Fitting a Nanobody to a Bacterial Glutaredoxin

This site on a bacterial glutaredoxin poses a problem of mixed chemistry. Methionines, valines and a tryptophan offer greasy surface, but they lie among hydroxyl groups, charged side chains and loop backbone. A binder must cover the first kind of surface without leaving the second short of hydrogen bonds.

Target sequence: MTVKVYSTKTCPWCVKVKEYLDSLHVAFDEVDVSADREAAMELVKKTKQMGVPVTQIEDRFIVGYDPGSLETCLREAGLL

Starting nanobody: QVQLQESGGGLVQPGGSLRLSCIASGRTSSIYEMGWFRQVPGKERTFVSGIYFENDLTYYVNSVKGRFTISRDRAKNTVYLQMNSLKPEDTAVYYCAALSGDREGAYWGQGTQVTVSS

The two are predicted to dock like this:
Amino acid sequence: MTVKVYSTKTCPWCVKVKEYLDSLHVAFDEVDVSADREAAMELVKKTKQMGVPVTQIEDRFIVGYDPGSLETCLREAGLL
Amino acid sequence: QVQLQESGGGLVQPGGSLRLSCIASGRTSSIYEMGWFRQVPGKERTFVSGIYFENDLTYYVNSVKGRFTISRDRAKNTVYLQMNSLKPEDTAVYYCAALSGDREGAYWGQGTQVTVSS
């Protein structure tokens, strides 16, 4: 799967990212970083930033709820 | 709104230890993660460590892993950074940050200076 959403269950902005991707009919895998320390550590290595949500589209990581960057990256990846 | 107050900075010799504290006040019920960043003059602020409030899972940048420990006291709305085996390279202003469902982007404290020097 070329789209992953790093999230936690209680993160409000993670819910918004997932709803946005659903509204675009974009399939994604979820990675619960609160349940997977290795995933959490890898995420900080890639982004150098704190927190979720983070959306991985191919090799690109979008930090936070950012519909503009999400749309741009999805179009460049041919997923829209 | 959320206010963050850091404390615990100071001057310490290489190999020494410091414990930073960050007290969150205001509308704290929507905070879901807190963490620490640091900034050297003339450089951008960089991530140090974070803690997810859902289950207290902690994570660290590689340069501090094994030396720094983030923790929190839920009853006091306080997050700590225990810094051991300090090196001159750890010299920076340390900022507390909080992520909350009530706004996009992080809340920031004003910073506390940590200086590691002989």
């Amino acid at each position: 799967m070329t789209v992953k959403v790093y999230s936690t269950k209680t993160c409000p902005w993670c819910v918004k990212v997932k709803e946005y991707l659903d509204s675009l009919h974009v399939a994604f895998d979820e990675v619960d970083v609160s349940a997977d320390r290795e995933a959490a550590m890898e995420l900080v290595k890639k982004t150098k930033q704190m927190g979720v949500p983070v959306t991985q589209i191919e090799d690109r990581f979008i930090v936070g709820y950012d519909p503009g960057s999400l749309e741009t990256c999805l179009r460049e990846a041919g997923l829209l | 709104q959320v206010q963050l107050q850091e404390s615990g900075g100071g001057l310490v010799q290489p190999g020494g230890s410091l414990r930073l504290s960050c007290i969150a006040s205001g509308r704290t019920s929507s905070i879901y993660e807190m963490g620490w960043f640091r900034q050297v003059p003339g450089k951008e602020r960089t991530f140090v460590s974070g803690i997810y409030f859902e289950n207290d899972l902690t994570y660290y940048v590689n340069s501090v892993k094994g030396r720094f420990t983030i923790s929190r006291d839920r009853a006091k709305n306080t997050v700590y950074l225990q810094m051991n085996s300090l090196k001159p390279e750890d010299t920076a202003v340390y900022y507390c940050a909080a992520l909350s469902g009530d706004r996009e982007g992080a809340y920031w404290g004003q910073g506390t200076q940590v200086t590691v020097s002989s």

None of these binders has been made or assayed; the structures and effects on binding are all predictions. Numbering is sequential along each chain and follows no antibody scheme. Every mutation is in the binder, and each mutant is built on the running best, initially the starting nanobody.

Mutant 1. The binder with Y52R and G101L is predicted to bind far less avidly than the running best. Binder Tyr52, in CDR2, lies against target Thr8 and Val33, while Gly101, in CDR3, only grazes target Pro12 and Trp13. Arginine plausibly suits the tyrosine's partly nonpolar seat poorly, but the mutant has no reliable pose from which to assign blame.

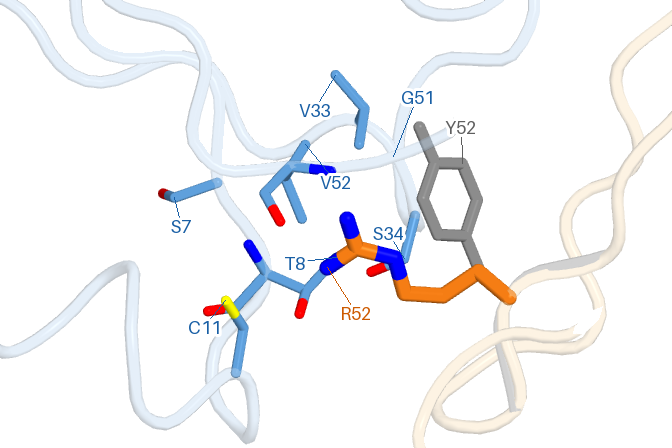
Y52R, laid onto the earlier design's pose near target Thr8, Val33 and Ser34, with the old side chain gray, the new one orange and target residues blue. These views use one predicted model apiece and draw its polar contacts as dashes; only those that persist from model to model count as bonds in the text.

Mutant 2. Carrying Y32S and A98S, the binder is expected to bind far worse. Its Tyr32, in CDR1, covers target Cys11, Pro12 and Trp13 and hydrogen-bonds to the target's Val52 backbone; its Ala98, in CDR3, merely brushes target Met50. Serine is probably too short to do the tyrosine's work, although no dependable pose confirms this.

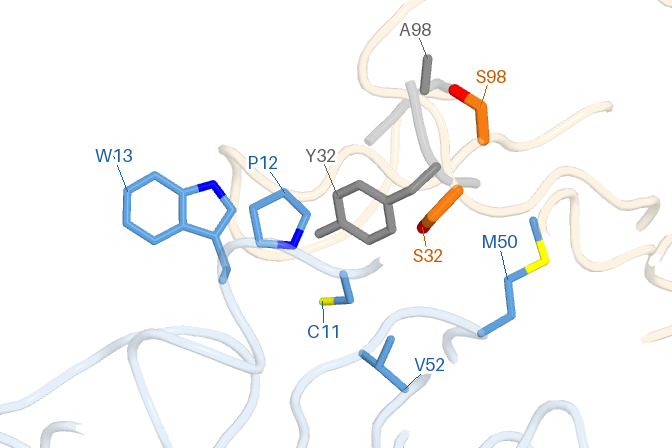
Y32S and A98S with target Cys11, Pro12, Trp13, Met50 and Val52.

Mutant 3. Should Y32R and E54M be made, predicted recognition of the target deteriorates. Arginine restores length at position 32, but no ring. Methionine cannot reproduce the hydrogen bonds from binder Glu54, in CDR2, to target Thr8, Thr10 and the Lys9 backbone, though it removes a like charge near target Asp32. The pose is again uncertain, and either loss could matter.

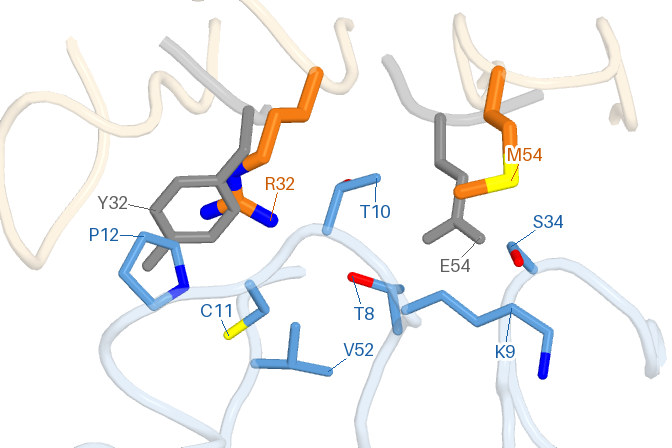
Y32R and E54M with target Thr8, Lys9, Thr10, Cys11, Pro12 and Val52.

Mutant 4. With G101K and E104W on the binder, computed binding is down against the running best. Both CDR3 positions border target Trp13, against which binder Glu104 rests. The pair adds considerable bulk and a positive charge there, but without a trustworthy pose the contacts cannot explain the decline.

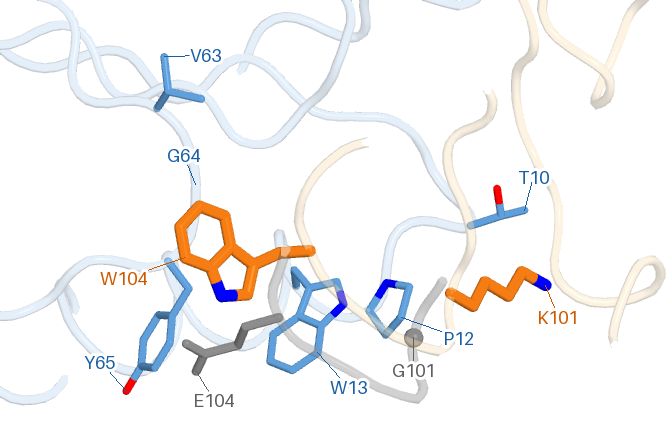
G101K and E104W with target Thr10, Pro12, Trp13, Gly64 and Tyr65.

Mutant 5. Introducing Y59F and G101I decreases the predicted affinity. Binder Tyr59, in CDR2, touches target Met41 and Val44 and hydrogen-bonds to the target's Gly51 backbone. Phenylalanine loses that bond and settles against target Arg37, Ala40 and Met41. Binder Ile101 reaches target Pro12, but binder Tyr32 loses both Pro12 and Trp13. The new contacts apparently do not repay those given up.

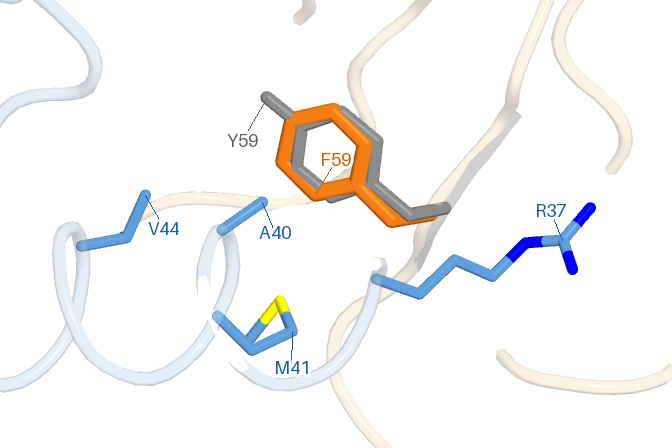
Y59F, with the old binder laid onto the new pose, beside target Arg37, Ala40, Met41 and Val44.

Mutant 6. The binder with L57F and G101Y should bind more avidly, by prediction, than the running best. In CDR2, Leu57 touches target Ser34 and Arg37, whereas the broader Phe57 spans the whole stretch from Ser34 to Arg37. Binder Tyr101 lies along target Thr10, Cys11 and Pro12, hydrogen-bonding to Thr8 and, through its backbone, to Trp13. Binder Tyr32 gives up target Cys11 to Trp13 and leans on target Val52. Both new rings plausibly contribute, and both are carried forward.

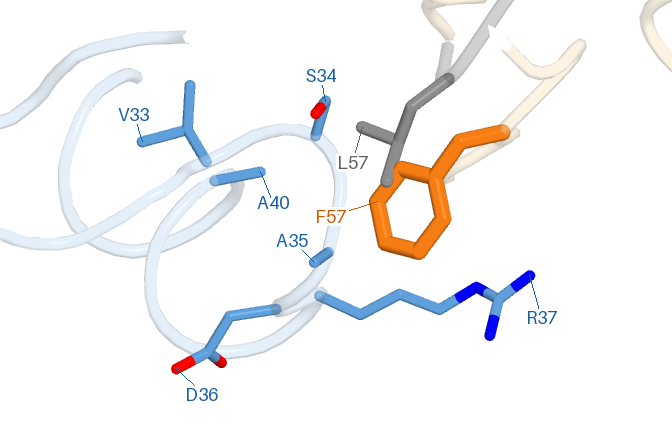
L57F beside target Ser34, Ala35, Asp36 and Arg37.

Mutant 7. Carrying G35S and Y52V, the binder is modelled to bind far worse than the running best. Its Gly35, in CDR1, is in marginal contact with target Met50, and its Tyr52 now covers target Thr8, Val33 and Ser34. Valine may leave a gap, or serine may crowd the methionine; no reliable pose distinguishes these possibilities.

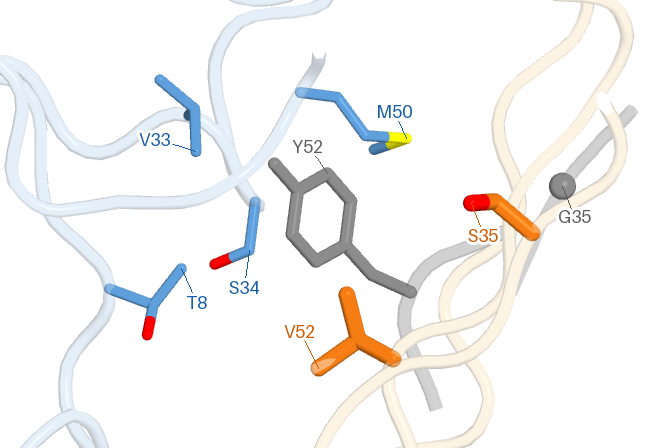
G35S and Y52V with target Thr8, Val33, Ser34 and Met50.

Mutant 8. Should F57E and L99I be made, predicted recognition deteriorates sharply. In CDR3, Ile99 keeps the contacts of Leu99 with target Met50 and Gly51. Binder Glu57, however, abandons the stretch that phenylalanine covers and only skims target Ser34, while binder Glu54 again nears the like-charged target Asp32. The lost ring is the likelier cause, and glutamate forms no compensating salt bridge with target Arg37.

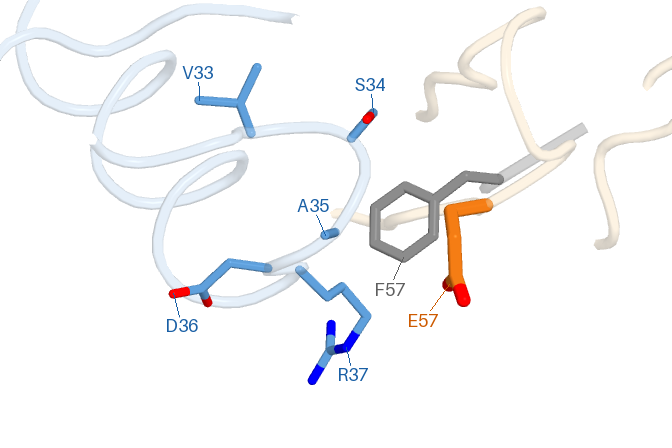
F57E beside target Ser34, Ala35, Asp36 and Arg37.

Mutant 9. With E54Y and E104Q on the binder, computed binding is about level with the running best. Binder Glu54 by now scarcely reaches the target, and tyrosine does no more than graze target Lys9. Binder Gln104 keeps the glutamate's hydrogen bond to the target's Tyr65 backbone and adds contact with target Trp13, Gly64 and Tyr65. The extra contact brings no net gain, and neither mutation is kept.

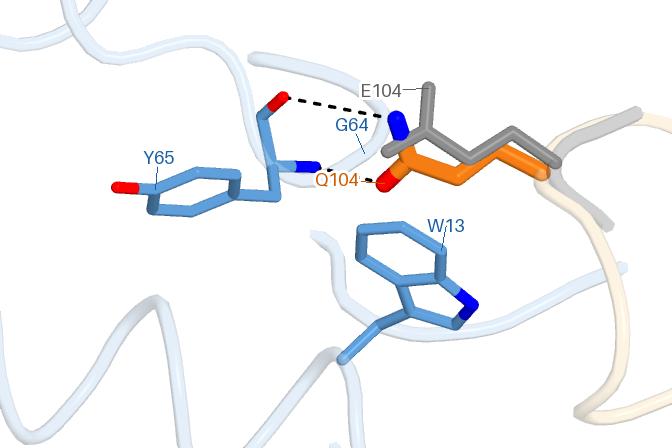
E104Q beside target Trp13, Gly64 and Tyr65.

Mutant 10. Introducing L99Y and E104Q increases the predicted affinity. Binder Tyr99 preserves the leucine's contacts with target Met50 and Gly51 and adds a hydrogen bond to the Met50 backbone. Binder Gln104 behaves as in mutant 9. That mutant's flat result points toward the tyrosine, which serves both greasy and polar groups, though neither mutation is tested alone. Both are carried forward.

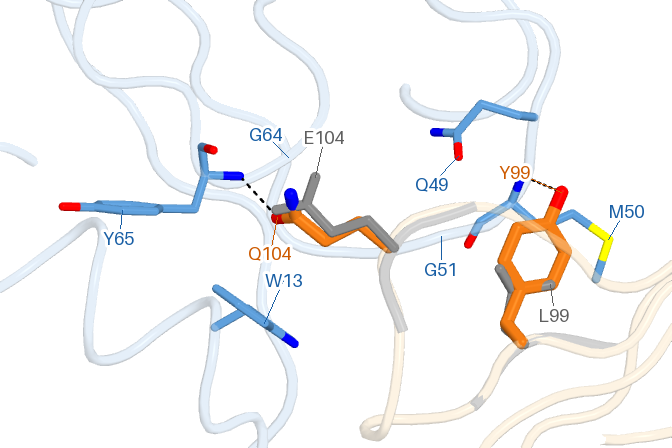
L99Y and E104Q with target Trp13, Gln49, Met50, Gly51, Gly64 and Tyr65.

Mutant 11. The binder with Y32H and F57H is predicted to bind far less avidly than the running best. Its His32 loses the tyrosine's hydrogen bond to target Val52 and hardly touches that residue. Its His57 bonds to the target's Ser34 backbone but no longer covers Ser34 to Arg37. These smaller, more polar rings seem unable to fill the space of the originals.

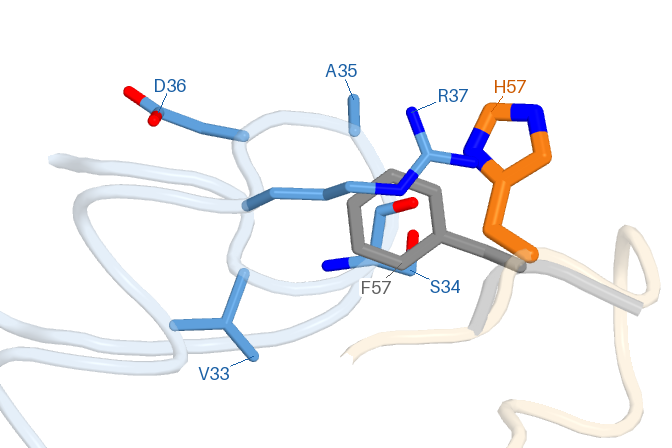
F57H beside target Ser34, Ala35, Asp36 and Arg37.

Mutant 12. Carrying E33V and F53L, the binder is expected to bind better. In CDR1, Val33 rests on target Met50 as Glu33 does, but without putting a charge against a nonpolar side chain. Position 53, in CDR2, has no steady target contact with either residue. Binder Tyr99 gains contact with target Gln49, and binder Tyr101 a hydrogen bond to target Thr10. Removing the charge is an attractive explanation, but an indirect effect of Leu53 remains possible. Both mutations join the running best.

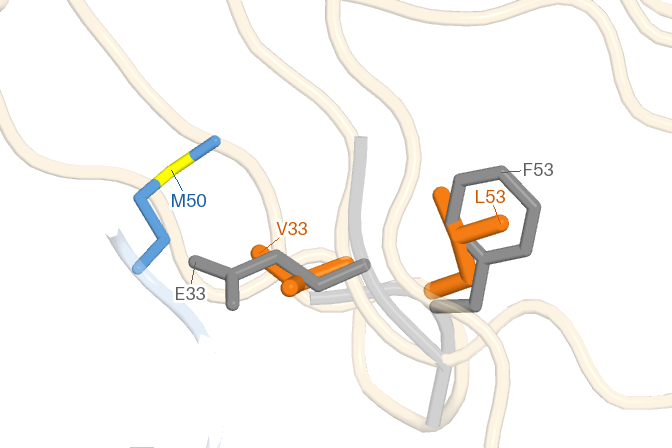
E33V and F53L with target Met50.

Mutant 13. Should Y32Q and Y59R be made, predicted recognition deteriorates greatly. Binder Gln32 forfeits the hydrogen bond to target Val52 and makes only glancing contact. Binder Arg59 retains target Arg37, Ala40 and Met41 but loses Met50, and it sets a positive charge beside Arg37. The backbone of binder Thr58 also loses its bond to that arginine. Repulsion probably compounds the loss of Tyr32.

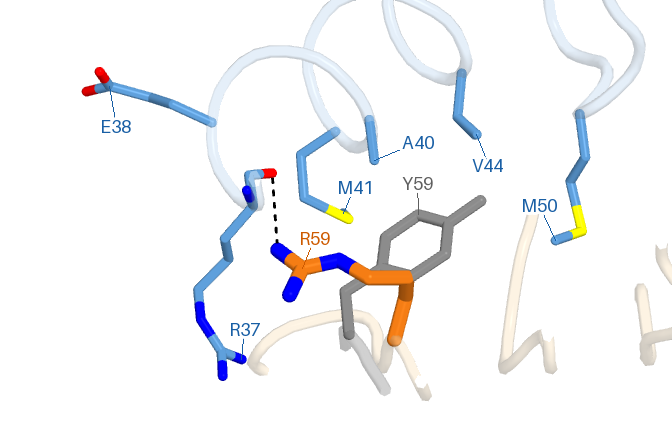
Y59R beside target Arg37, Ala40, Met41 and Met50.

Mutant 14. With V33F and Y52E on the binder, computed binding is far below the running best. Binder Phe33 still meets target Met50, but the framework's Phe37 no longer does, which suggests crowding. Binder Glu52 keeps target Ser34 while losing target Thr8 and Val33, and binder Asn55 and Phe57 both let go of Ser34. Like arginine and valine, glutamate seems a poor substitute for the tyrosine ring.

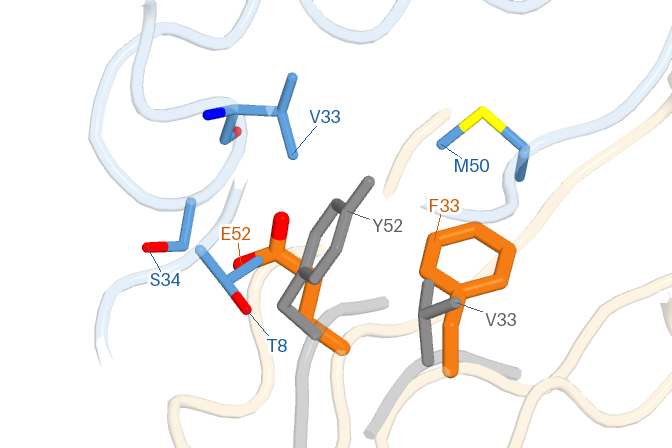
V33F and Y52E with target Thr8, Val33, Ser34 and Met50.

Mutant 15. Introducing V33L and F57T decreases the predicted affinity. Binder Leu33 maintains contact with target Met50, although binder Tyr99 loses target Gln49. Binder Thr57 hydrogen-bonds to the target's Ser34 backbone and touches Arg37, leaving Ala35 and Asp36 uncovered. As with histidine, one hydrogen bond appears not to replace a broad nonpolar face.

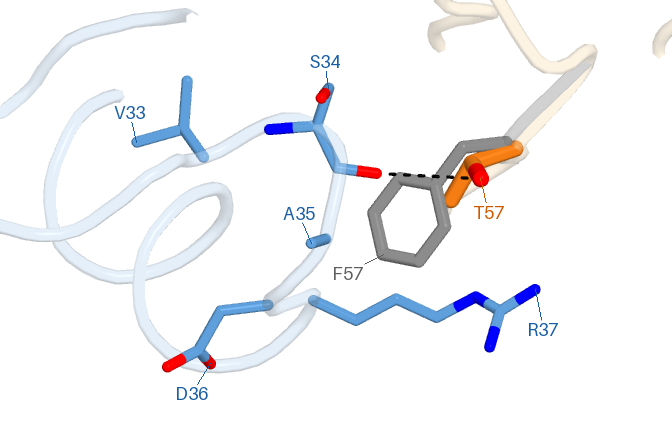
F57T beside target Ser34, Ala35, Asp36 and Arg37.

Mutant 16. The binder with Y59F and Y99W should, by prediction, bind about as avidly as the running best. Its Phe59 matches the tyrosine's contacts with target Arg37, Ala40, Met41 and Met50, and unlike in mutant 5, there is no hydrogen bond to lose. Binder Trp99 still covers target Gln49 to Gly51, trading a bond to the Met50 backbone for one to Gln49. The exchange appears even, and neither mutation is kept.

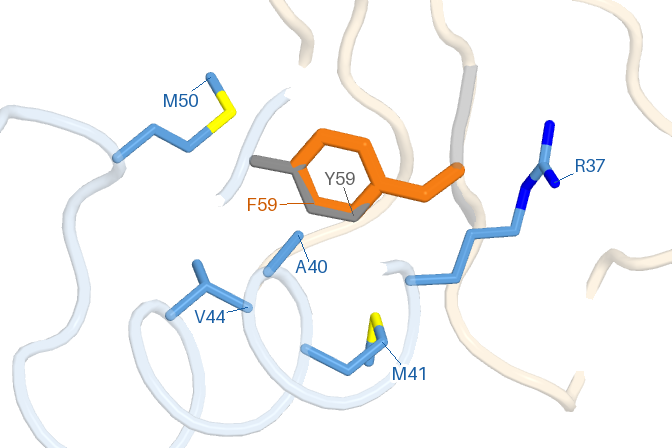
Y59F beside target Arg37, Ala40, Met41 and Met50.

The best design overall is mutant 12, which carries E33V, F53L, L57F, L99Y, G101Y and E104Q. Its interface is modelled with confidence, and it is predicted to bind far better than the starting nanobody.

Final sequence: QVQLQESGGGLVQPGGSLRLSCIASGRTSSIYVMGWFRQVPGKERTFVSGIYLENDFTYYVNSVKGRFTISRDRAKNTVYLQMNSLKPEDTAVYYCAAYSYDRQGAYWGQGTQVTVSS

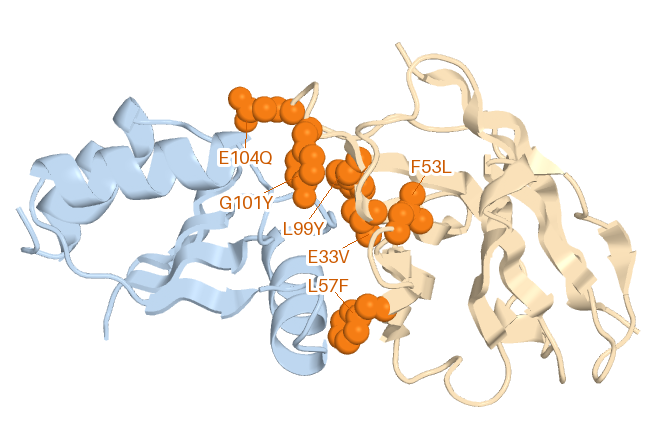
The final complex, with the target pale blue, the binder pale orange and side chains that differ from the start as orange spheres.

For this target, the predictions favor broad aromatic side chains, with hydrogen bonds that accompany surface contact. Binder Tyr32 bonds to the target's Val52 backbone, Tyr52 covers target Thr8, Val33 and Ser34, and Phe57 spans target Ser34 to Arg37. Binder Tyr101 covers target Thr10 to Pro12 while bonding to Thr8 and Thr10. Target Met50 is a hub, surrounded by binder Val33, Phe37, Phe47, Tyr59 and Tyr99. A small nonpolar residue is favored at binder position 33, while phenylalanine at 59 and tryptophan at 99 are tolerated together in the final design. Binder Asn55 and Thr58 add hydrogen bonds to target Ser34 and Arg37, and the framework's Glu44 forms a salt bridge with target Lys48.

The predictions disfavor smaller or charged replacements for the rings at binder positions 32, 52 and 57, a positive charge at 59 beside target Arg37, and probably extra bulk at 33. Because the mutations come in pairs, each single-position preference remains an inference, firmest where several substitutions point the same way.